Interviewer: The target is bacterial ribosome-binding factor A: METQRQKKISSLIQKEVANLISADLRRGGSKNLVISVTQARVSPDLSLCKIYLSIFPSKVSSENLSLIQSNAPRIKHDLSGVLKNHLRKVPELAFFLDDSLDYIDSVEDSIQNPDNPIRG

The starting nanobody, numbered sequentially along its chain, is: QVQLQESGGGLVQPGGSLRLSCAASGSISSNNNMGWYRQAPGKQREPVAISASDGTGVYAEPVKGRFTISRDNAQNKVYLQMNSLKPEDTAVYYCWLYDLGTARQSWGQGTQVTVSS

Predicted starting complex, target first:
Amino acid sequence: METQRQKKISSLIQKEVANLISADLRRGGSKNLVISVTQARVSPDLSLCKIYLSIFPSKVSSENLSLIQSNAPRIKHDLSGVLKNHLRKVPELAFFLDDSLDYIDSVEDSIQNPDNPIRG
Amino acid sequence: QVQLQESGGGLVQPGGSLRLSCAASGSISSNNNMGWYRQAPGKQREPVAISASDGTGVYAEPVKGRFTISRDNAQNKVYLQMNSLKPEDTAVYYCWLYDLGTARQSWGQGTQVTVSS
Repeated sequence: METQRQKKISSLIQKEVANLISADLRRGGSKNLVISVTQARVSPDLSLCKIYLSIFPSKVSSENLSLIQSNAPRIKHDLSGVLKNHLRKVPELAFFLDDSLDYIDSVEDSIQNPDNPIRG
Repeated sequence: QVQLQESGGGLVQPGGSLRLSCAASGSISSNNNMGWYRQAPGKQREPVAISASDGTGVYAEPVKGRFTISRDNAQNKVYLQMNSLKPEDTAVYYCWLYDLGTARQSWGQGTQVTVSS
């Protein structure tokens, strides 16, 4: 299980990245797709955050994942304001497709609390 | 917390039409996506049609030209007009909402659509 600090940071990143991606899609005129951030998981040392995306329709998912990953430095920069009071340094961002809705639901239900208290 | 209430499912003959409705209630950001997923027996739940808050609709390929999504932002309602229904459209249809303010998704309980002669 994630620590309270990990959960808080992951939740903030998930929320802010979801908003940034949605705003970029609307400005860029990408009207034939929808992207949702389904999960964000920050590493125990807070140096990396894995971000899982659902991209619909699936036929454009690989192309749009690549575009988002190439924009990671800008997304990281925009996160700095949100995370300023929580972290000295914004985690690196890695983006993945969440292309298994049943897998994600099953993993959340069956993720054993990885008893991994980083610091009490 | 968000609650989603679907209605409009039922039994219909091939070539027929149904209109699904979903009302969302609770604490919902003004910026949200709403839509419909479906799950046929023995298959994964799959997206069917999704509408952004600005009314932009995105459709799965098998339903393009037959299904139309629309929404009422003032009431947080979404609709799916399903025309030219085929037996392969038989599934439980789930209303879905993604709140962009919280990055959380919510699901309805589902409504059965059965297309059979």

All structures and binding effects here come from computation rather than measurement.

The first variant changes binder T56, which rests against target K31, and V58, which contacts target N32, L33, V34 and F56. Is weaker binding expected with T56->D and V58->W?

Designer: Yes, much weaker binding is predicted. No reliable binding arrangement emerges. Tryptophan may be too bulky here, though its effect cannot be separated from the aspartate's.

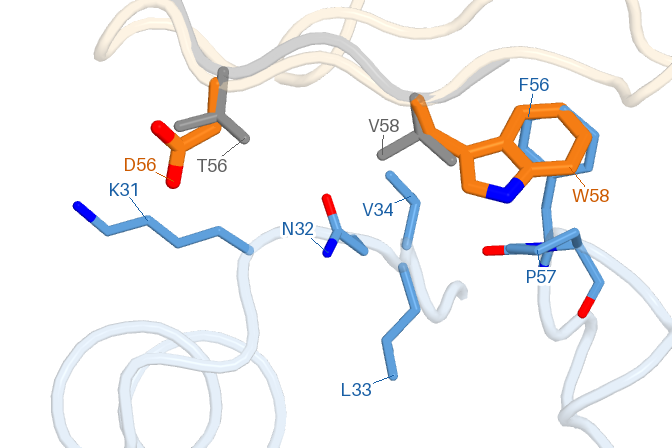
V58->W and T56->D overlaid on the earlier pose, with old side chains gray, new ones orange, and target residues, including K31, V34 and F56, blue. Each close-up shows one of several predicted models, with close polar atoms joined by dashes; the discussion ignores those that don't recur across predictions.

Interviewer: Binder A103, in CDR3, lies against target Q14 and K15, and its backbone hydrogen-bonds to Q14. What does A103->H do to the computed strength of the complex?

Designer: It is predicted to weaken it greatly. Histidine reaches target A18 as well, but the hydrogen bond disappears, perhaps because the ring displaces the backbone.

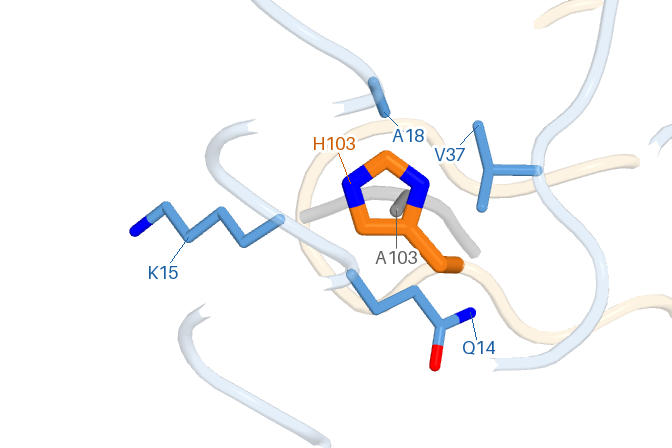
A103->H beside target Q14, K15 and A18.

Interviewer: Does A103->D, at that same contact, make this a better binder as modelled?

Designer: No, a far worse one in the prediction, with no dependable placement. Even with target K15 nearby, stripping water from a carboxylate may cost too much.

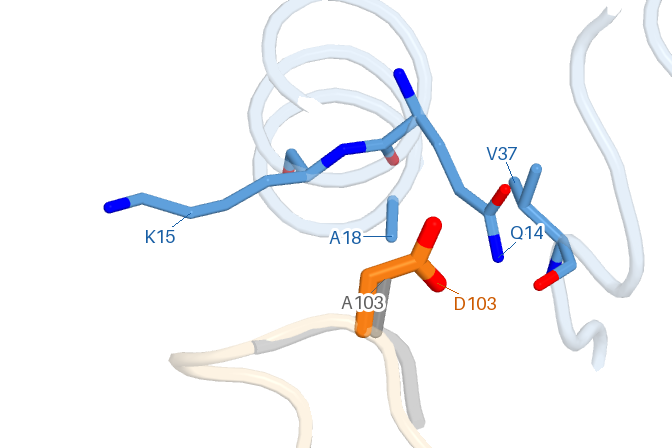
A103->D overlaid on the earlier pose, near target Q14 and K15.

Interviewer: Binder S53 has no steady contact, and T102 grazes target K15. Is the variant with S53->N, T102->P and A103->V predicted to be stronger than the running best?

Designer: No, it is computed to be much weaker. The binder shifts, and neither N53 nor P102 engages. V103 touches target Q14, K15 and A18 without the backbone hydrogen bond. Proline or valine could be distorting the loop.

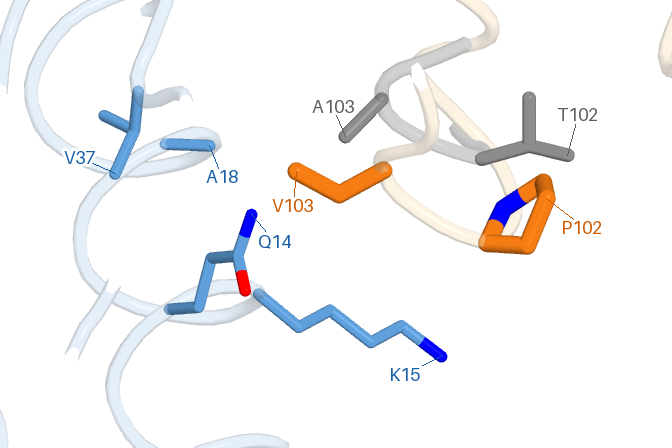
A103->V and T102->P with target Q14, K15 and A18.

Interviewer: Binder Y59 only brushes target F56. Is a variant pairing Y59->F with A103->M, at the target Q14 contact, expected to bind less or more avidly?

Designer: Far less avidly, as modelled, and its position is uncertain. Crowding by methionine would fit the histidine result, but neither mutation is isolated.

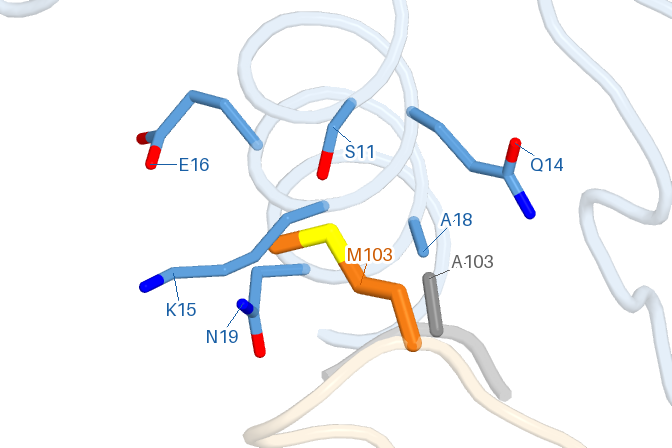
A103->M overlaid on the earlier pose, near target Q14, K15 and A18.

Interviewer: Is weaker binding expected from A103->T, again beside target Q14 and K15?

Designer: No, comparable binding is predicted. Threonine keeps both contacts and hydrogen-bonds to Q14, which may be why it is tolerated. The starting design remains the running best.

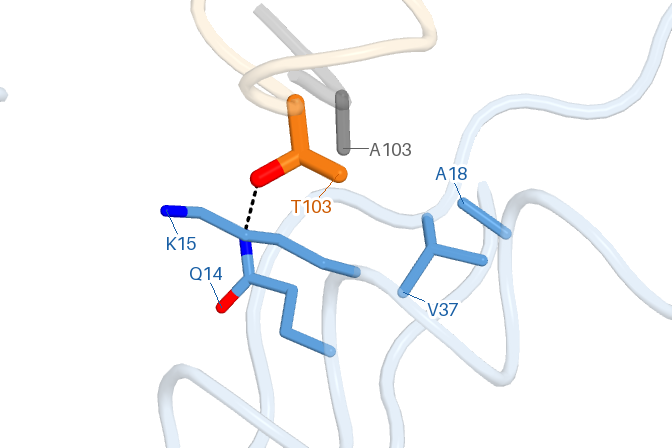
A103->T beside target Q14 and K15.

Interviewer: Binder L100, in CDR3, skims target N19 and S22. What does L100->F do to the complex?

Designer: It strengthens it in the prediction, and this becomes the running best. F100 settles against target A18 and S22, its broad ring probably covering the helix better. The binder shifts, its N31 gaining a hydrogen bond to target S22 while its V58 leaves target V34.

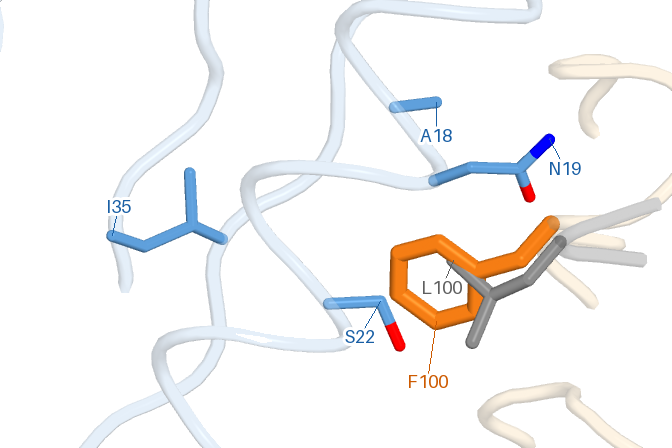
L100->F with target A18, N19 and S22.

Interviewer: Binder Y98 lies on target strand residues S36 and V37, hydrogen-bonding to the V37 backbone. Is Y98->V, with the reversal F100->L, predicted to make a better binder?

Designer: No, a much worse one is expected. V98 keeps only target S36, and L100 only target A18. In the shifted complex, binder N33 gains a hydrogen bond to target S36, while those to target V37 and S22 vanish. The smaller side chains probably cannot replace the rings' reach.

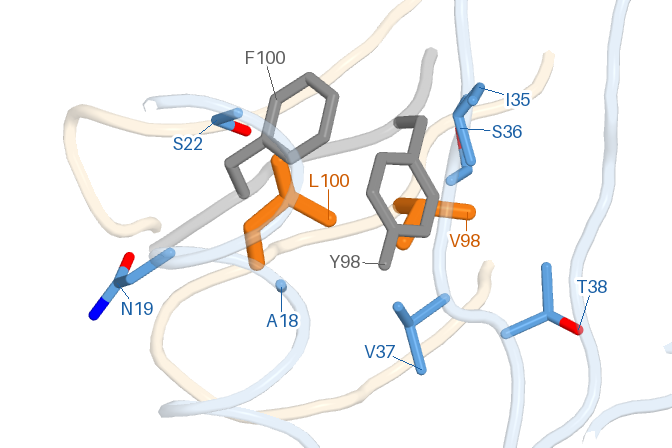
F100->L and Y98->V with target A18, S22, S36 and V37.

Interviewer: Binder N33 grazes target V34, and R104 has no steady partner. Is a variant combining N33->M and R104->Y with Y98->F, on the target strand, modelled as a stronger binder?

Designer: No, it is predicted to be far weaker, with no trustworthy arrangement. Phenylalanine lacks the hydroxyl that presumably bonds to target V37, although the other mutations may contribute.

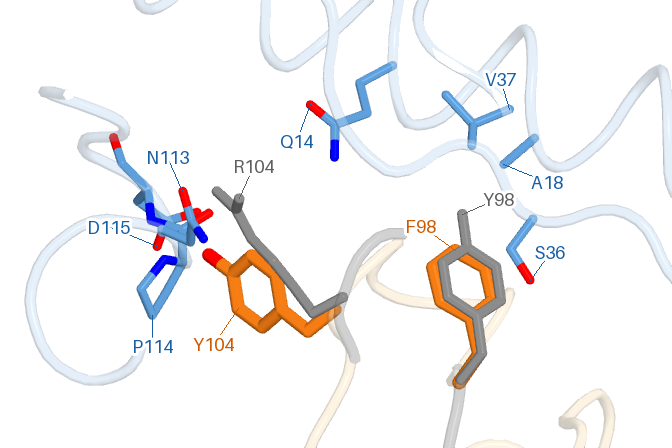
Y98->F and R104->Y overlaid on the earlier pose, near target Q14, S36 and V37.

Interviewer: Binder N31, in CDR1, hydrogen-bonds to target S22, while T56 and R104 currently lack steady contacts. Can you tell me whether the variant with N31->D, T56->S and R104->Q is predicted to bind less or more avidly?

Designer: More avidly, as computed, and all three carry forward. D31 keeps the hydrogen bond and adds a salt bridge to target R26. S56 stays unengaged, and Q104 just brushes target Q14. The charge pair is the likeliest explanation, though it is not isolated.

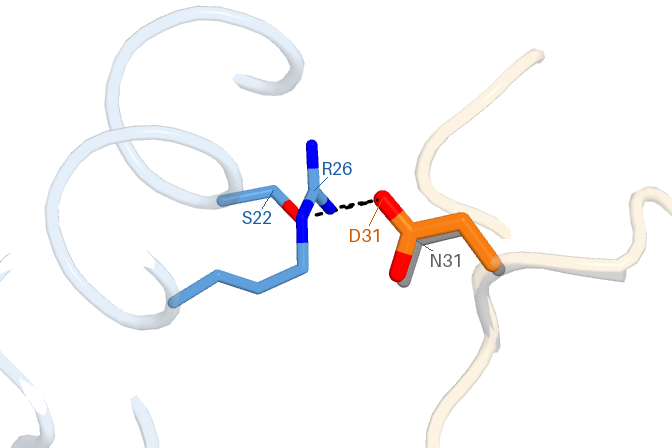
N31->D with target S22 and R26.

Interviewer: Binder G101 lightly touches target K15 and N19, and Y98 still holds target S36 and V37. Is weaker binding predicted for Y98->R with G101->R?

Designer: Yes, much weaker binding is expected, without a reliable placement. Beyond the loss of tyrosine, added positive charge near target K15 may be unfavorable.

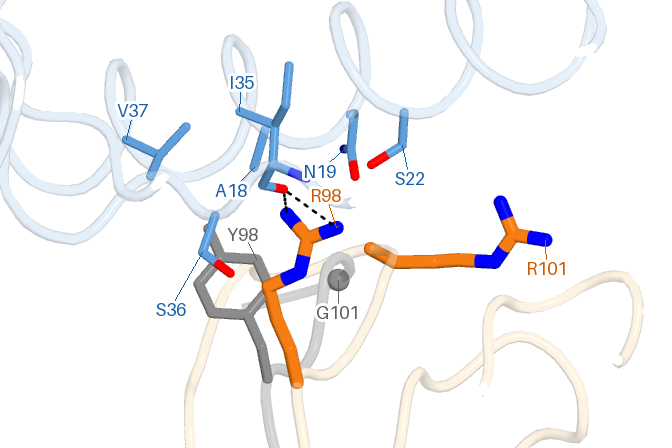
Y98->R and G101->R with target N19, S36 and V37.

Interviewer: Binder G57 has no lasting contact. What does G57->Y, with Y98->I at the target strand, do to the complex?

Designer: It greatly weakens the modelled complex and leaves its geometry uncertain. Isoleucine's side chain cannot hydrogen-bond to target V37, a plausible cause, though replacing glycine could also strain CDR2.

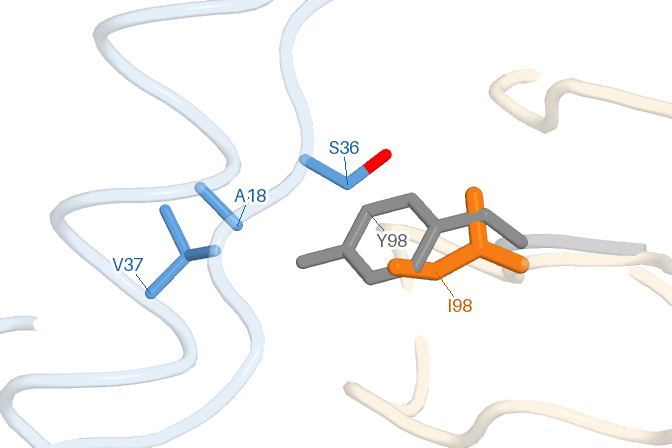
Y98->I overlaid on the earlier pose, near target A18, S36 and V37.

Interviewer: Binder V58 now sits against target N32, L33, F56 and P57. Are V58->R and neighboring G57->S expected to make a better binder?

Designer: No, a far worse one is predicted, with no convincing fit. A long, charged side chain probably suits this largely nonpolar patch poorly, but serine may share the blame.

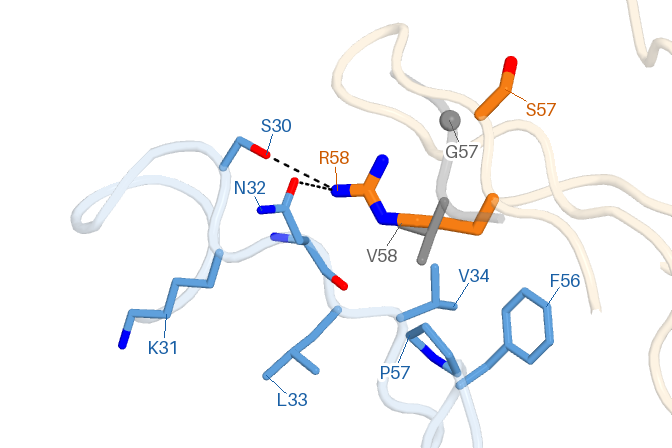
V58->R and G57->S with target N32, L33, F56 and P57.

Interviewer: Y98->N, F100->I and A103->V change the binder's contacts around target V37, S22 and Q14, respectively. Is this variant computed to be stronger than the running best?

Designer: No, it is expected to be much weaker. N98 hydrogen-bonds to target S36, I100 touches target S22, and V103 meets target Q14, K15 and A18. These apparently cannot make up for the lost rings and the lost hydrogen bonds to target V37 and Q14.

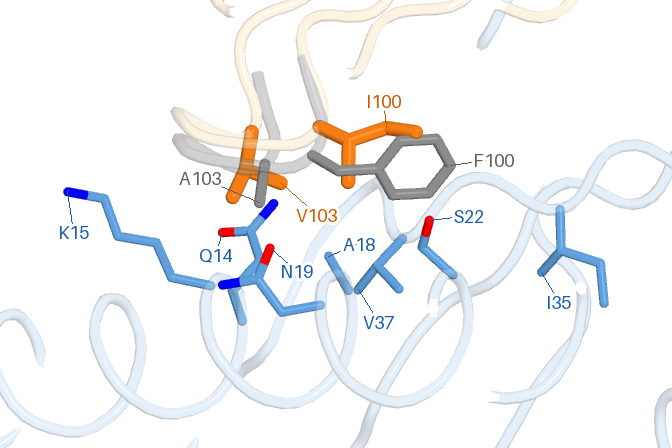
A103->V and F100->I with target Q14, K15, A18 and S22.

Interviewer: Binder A52 has no steady contact, and G101 skims target K15 and N19. With A52->I and G101->V, is the nanobody expected to bind less or more avidly?

Designer: More avidly in the prediction, making this the running best. I52 grazes target L33 and V34, V101 grazes target K15, and binder V58 loses target L33. Extra nonpolar surface may help, but such light contacts do not really explain the gain.

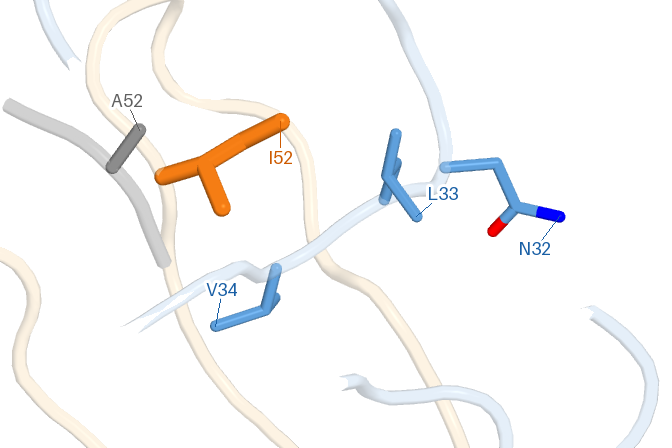
A52->I with target N32, L33 and V34.

Interviewer: Is weaker binding expected from Y98->E alone, replacing the tyrosine on target S36 and V37?

Designer: Yes, far weaker binding is predicted, and no dependable complex emerges. Here the effect belongs to position 98 alone. Glutamate probably sacrifices the ring's packing while bringing a charge against uncharged strand residues.

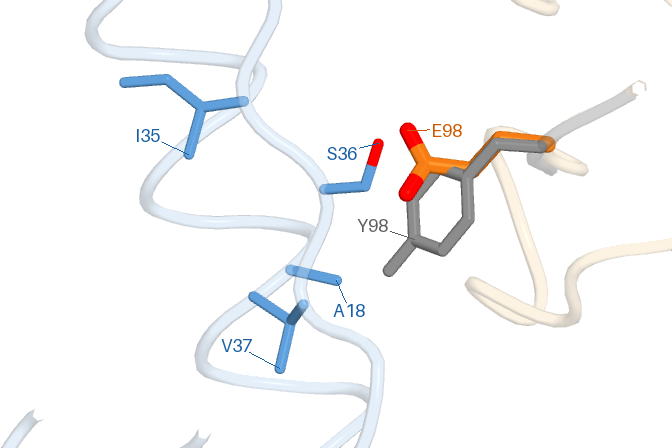
Y98->E overlaid on the earlier pose, near target S36 and V37.

Interviewer: Binder D31 bonds to target S22 and R26, I52 brushes target L33 and V34, and F100 rests on target S22. What do the reversals D31->N, I52->A and F100->L do to the complex?

Designer: They weaken it, as computed. The binder shifts, N31 and A52 make no steady contact, and L100 only skims target N19. This supports the combined value of the replaced residues without showing which matters most.

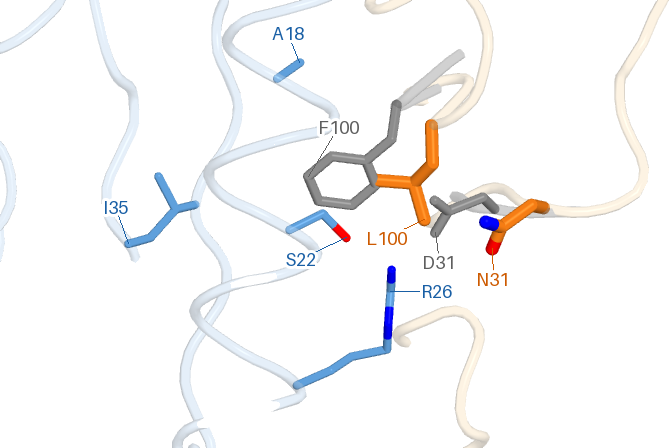
F100->L and D31->N with target A18, S22 and R26.

Interviewer: Are Y98->N and F100->L, at the target's V37 and S22 contacts, expected to make a better binder?

Designer: No, a much worse one is predicted. N98 hydrogen-bonds to target S36, and L100 hardly reaches the helix. The binder shifts, its R45 gaining a backbone hydrogen bond with target D102, while its D31 loses the bond to target S22 and its A103 leaves target K15. The new polar contacts seem a poor exchange for the aromatic ones.

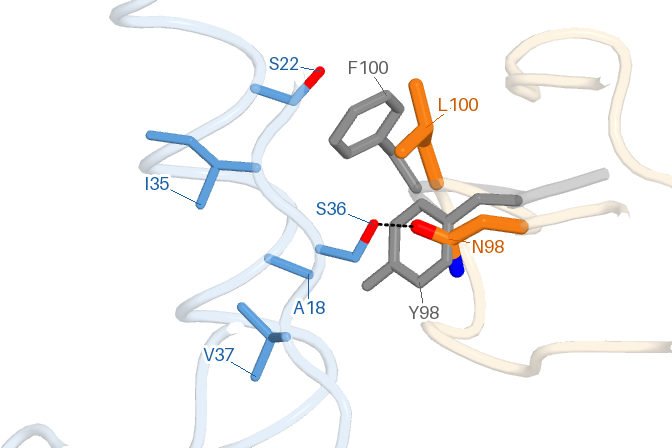
F100->L and Y98->N with target A18, S22, S36 and V37.

Interviewer: Binder I50 contacts target V34 and F56, and V58 touches those plus target N32 and P57. Is the variant with I50->T and V58->L predicted to be stronger than the running best?

Designer: No, it is modelled as far weaker, with no reliable placement. Threonine offers less nonpolar surface and leucine has a different shape from valine, so either could spoil the fit around target F56.

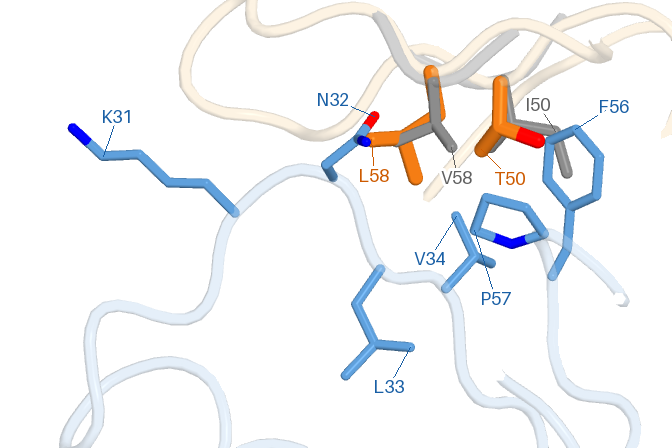
V58->L and I50->T overlaid on the earlier pose, near target V34, F56 and P57.

Interviewer: Which design is best overall?

Designer: It carries N31->D, A52->I, T56->S, L100->F, G101->V and R104->Q, and is predicted to bind far better than the start, with a confidently modelled interface: QVQLQESGGGLVQPGGSLRLSCAASGSISSDNNMGWYRQAPGKQREPVAISISDGSGVYAEPVKGRFTISRDNAQNKVYLQMNSLKPEDTAVYYCWLYDFVTAQQSWGQGTQVTVSS

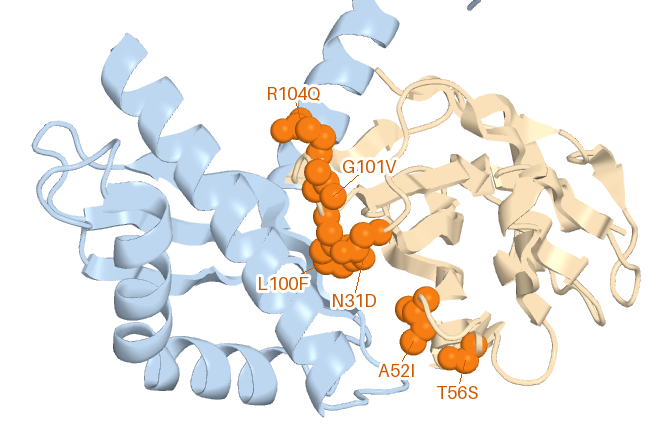
The final complex, with the target pale blue, the binder pale orange, and side chains that differ from the start as orange spheres.

Interviewer: What does this target want from a binder?

Designer: The predictions favor tyrosine at binder position 98, lying on the target strand and hydrogen-bonding to the V37 backbone. Along the target helix, they favor phenylalanine at 100 against S22, probably aspartate at 31 pairing with S22 and R26, and a small residue at 103, alanine or threonine, that keeps a hydrogen bond to Q14.

They also favor keeping nonpolar I50 and V58 on target V34 and F56. The binder's framework adds P47 and A60 against target F56, and W107 against target L101. Binder I52 and V101 are favored together, for unclear reasons.

The predictions disfavor histidine or aspartate at 103 and glutamate at 98. Every variant replacing Y98 or V58 is expected to bind much worse, though most carry other mutations too.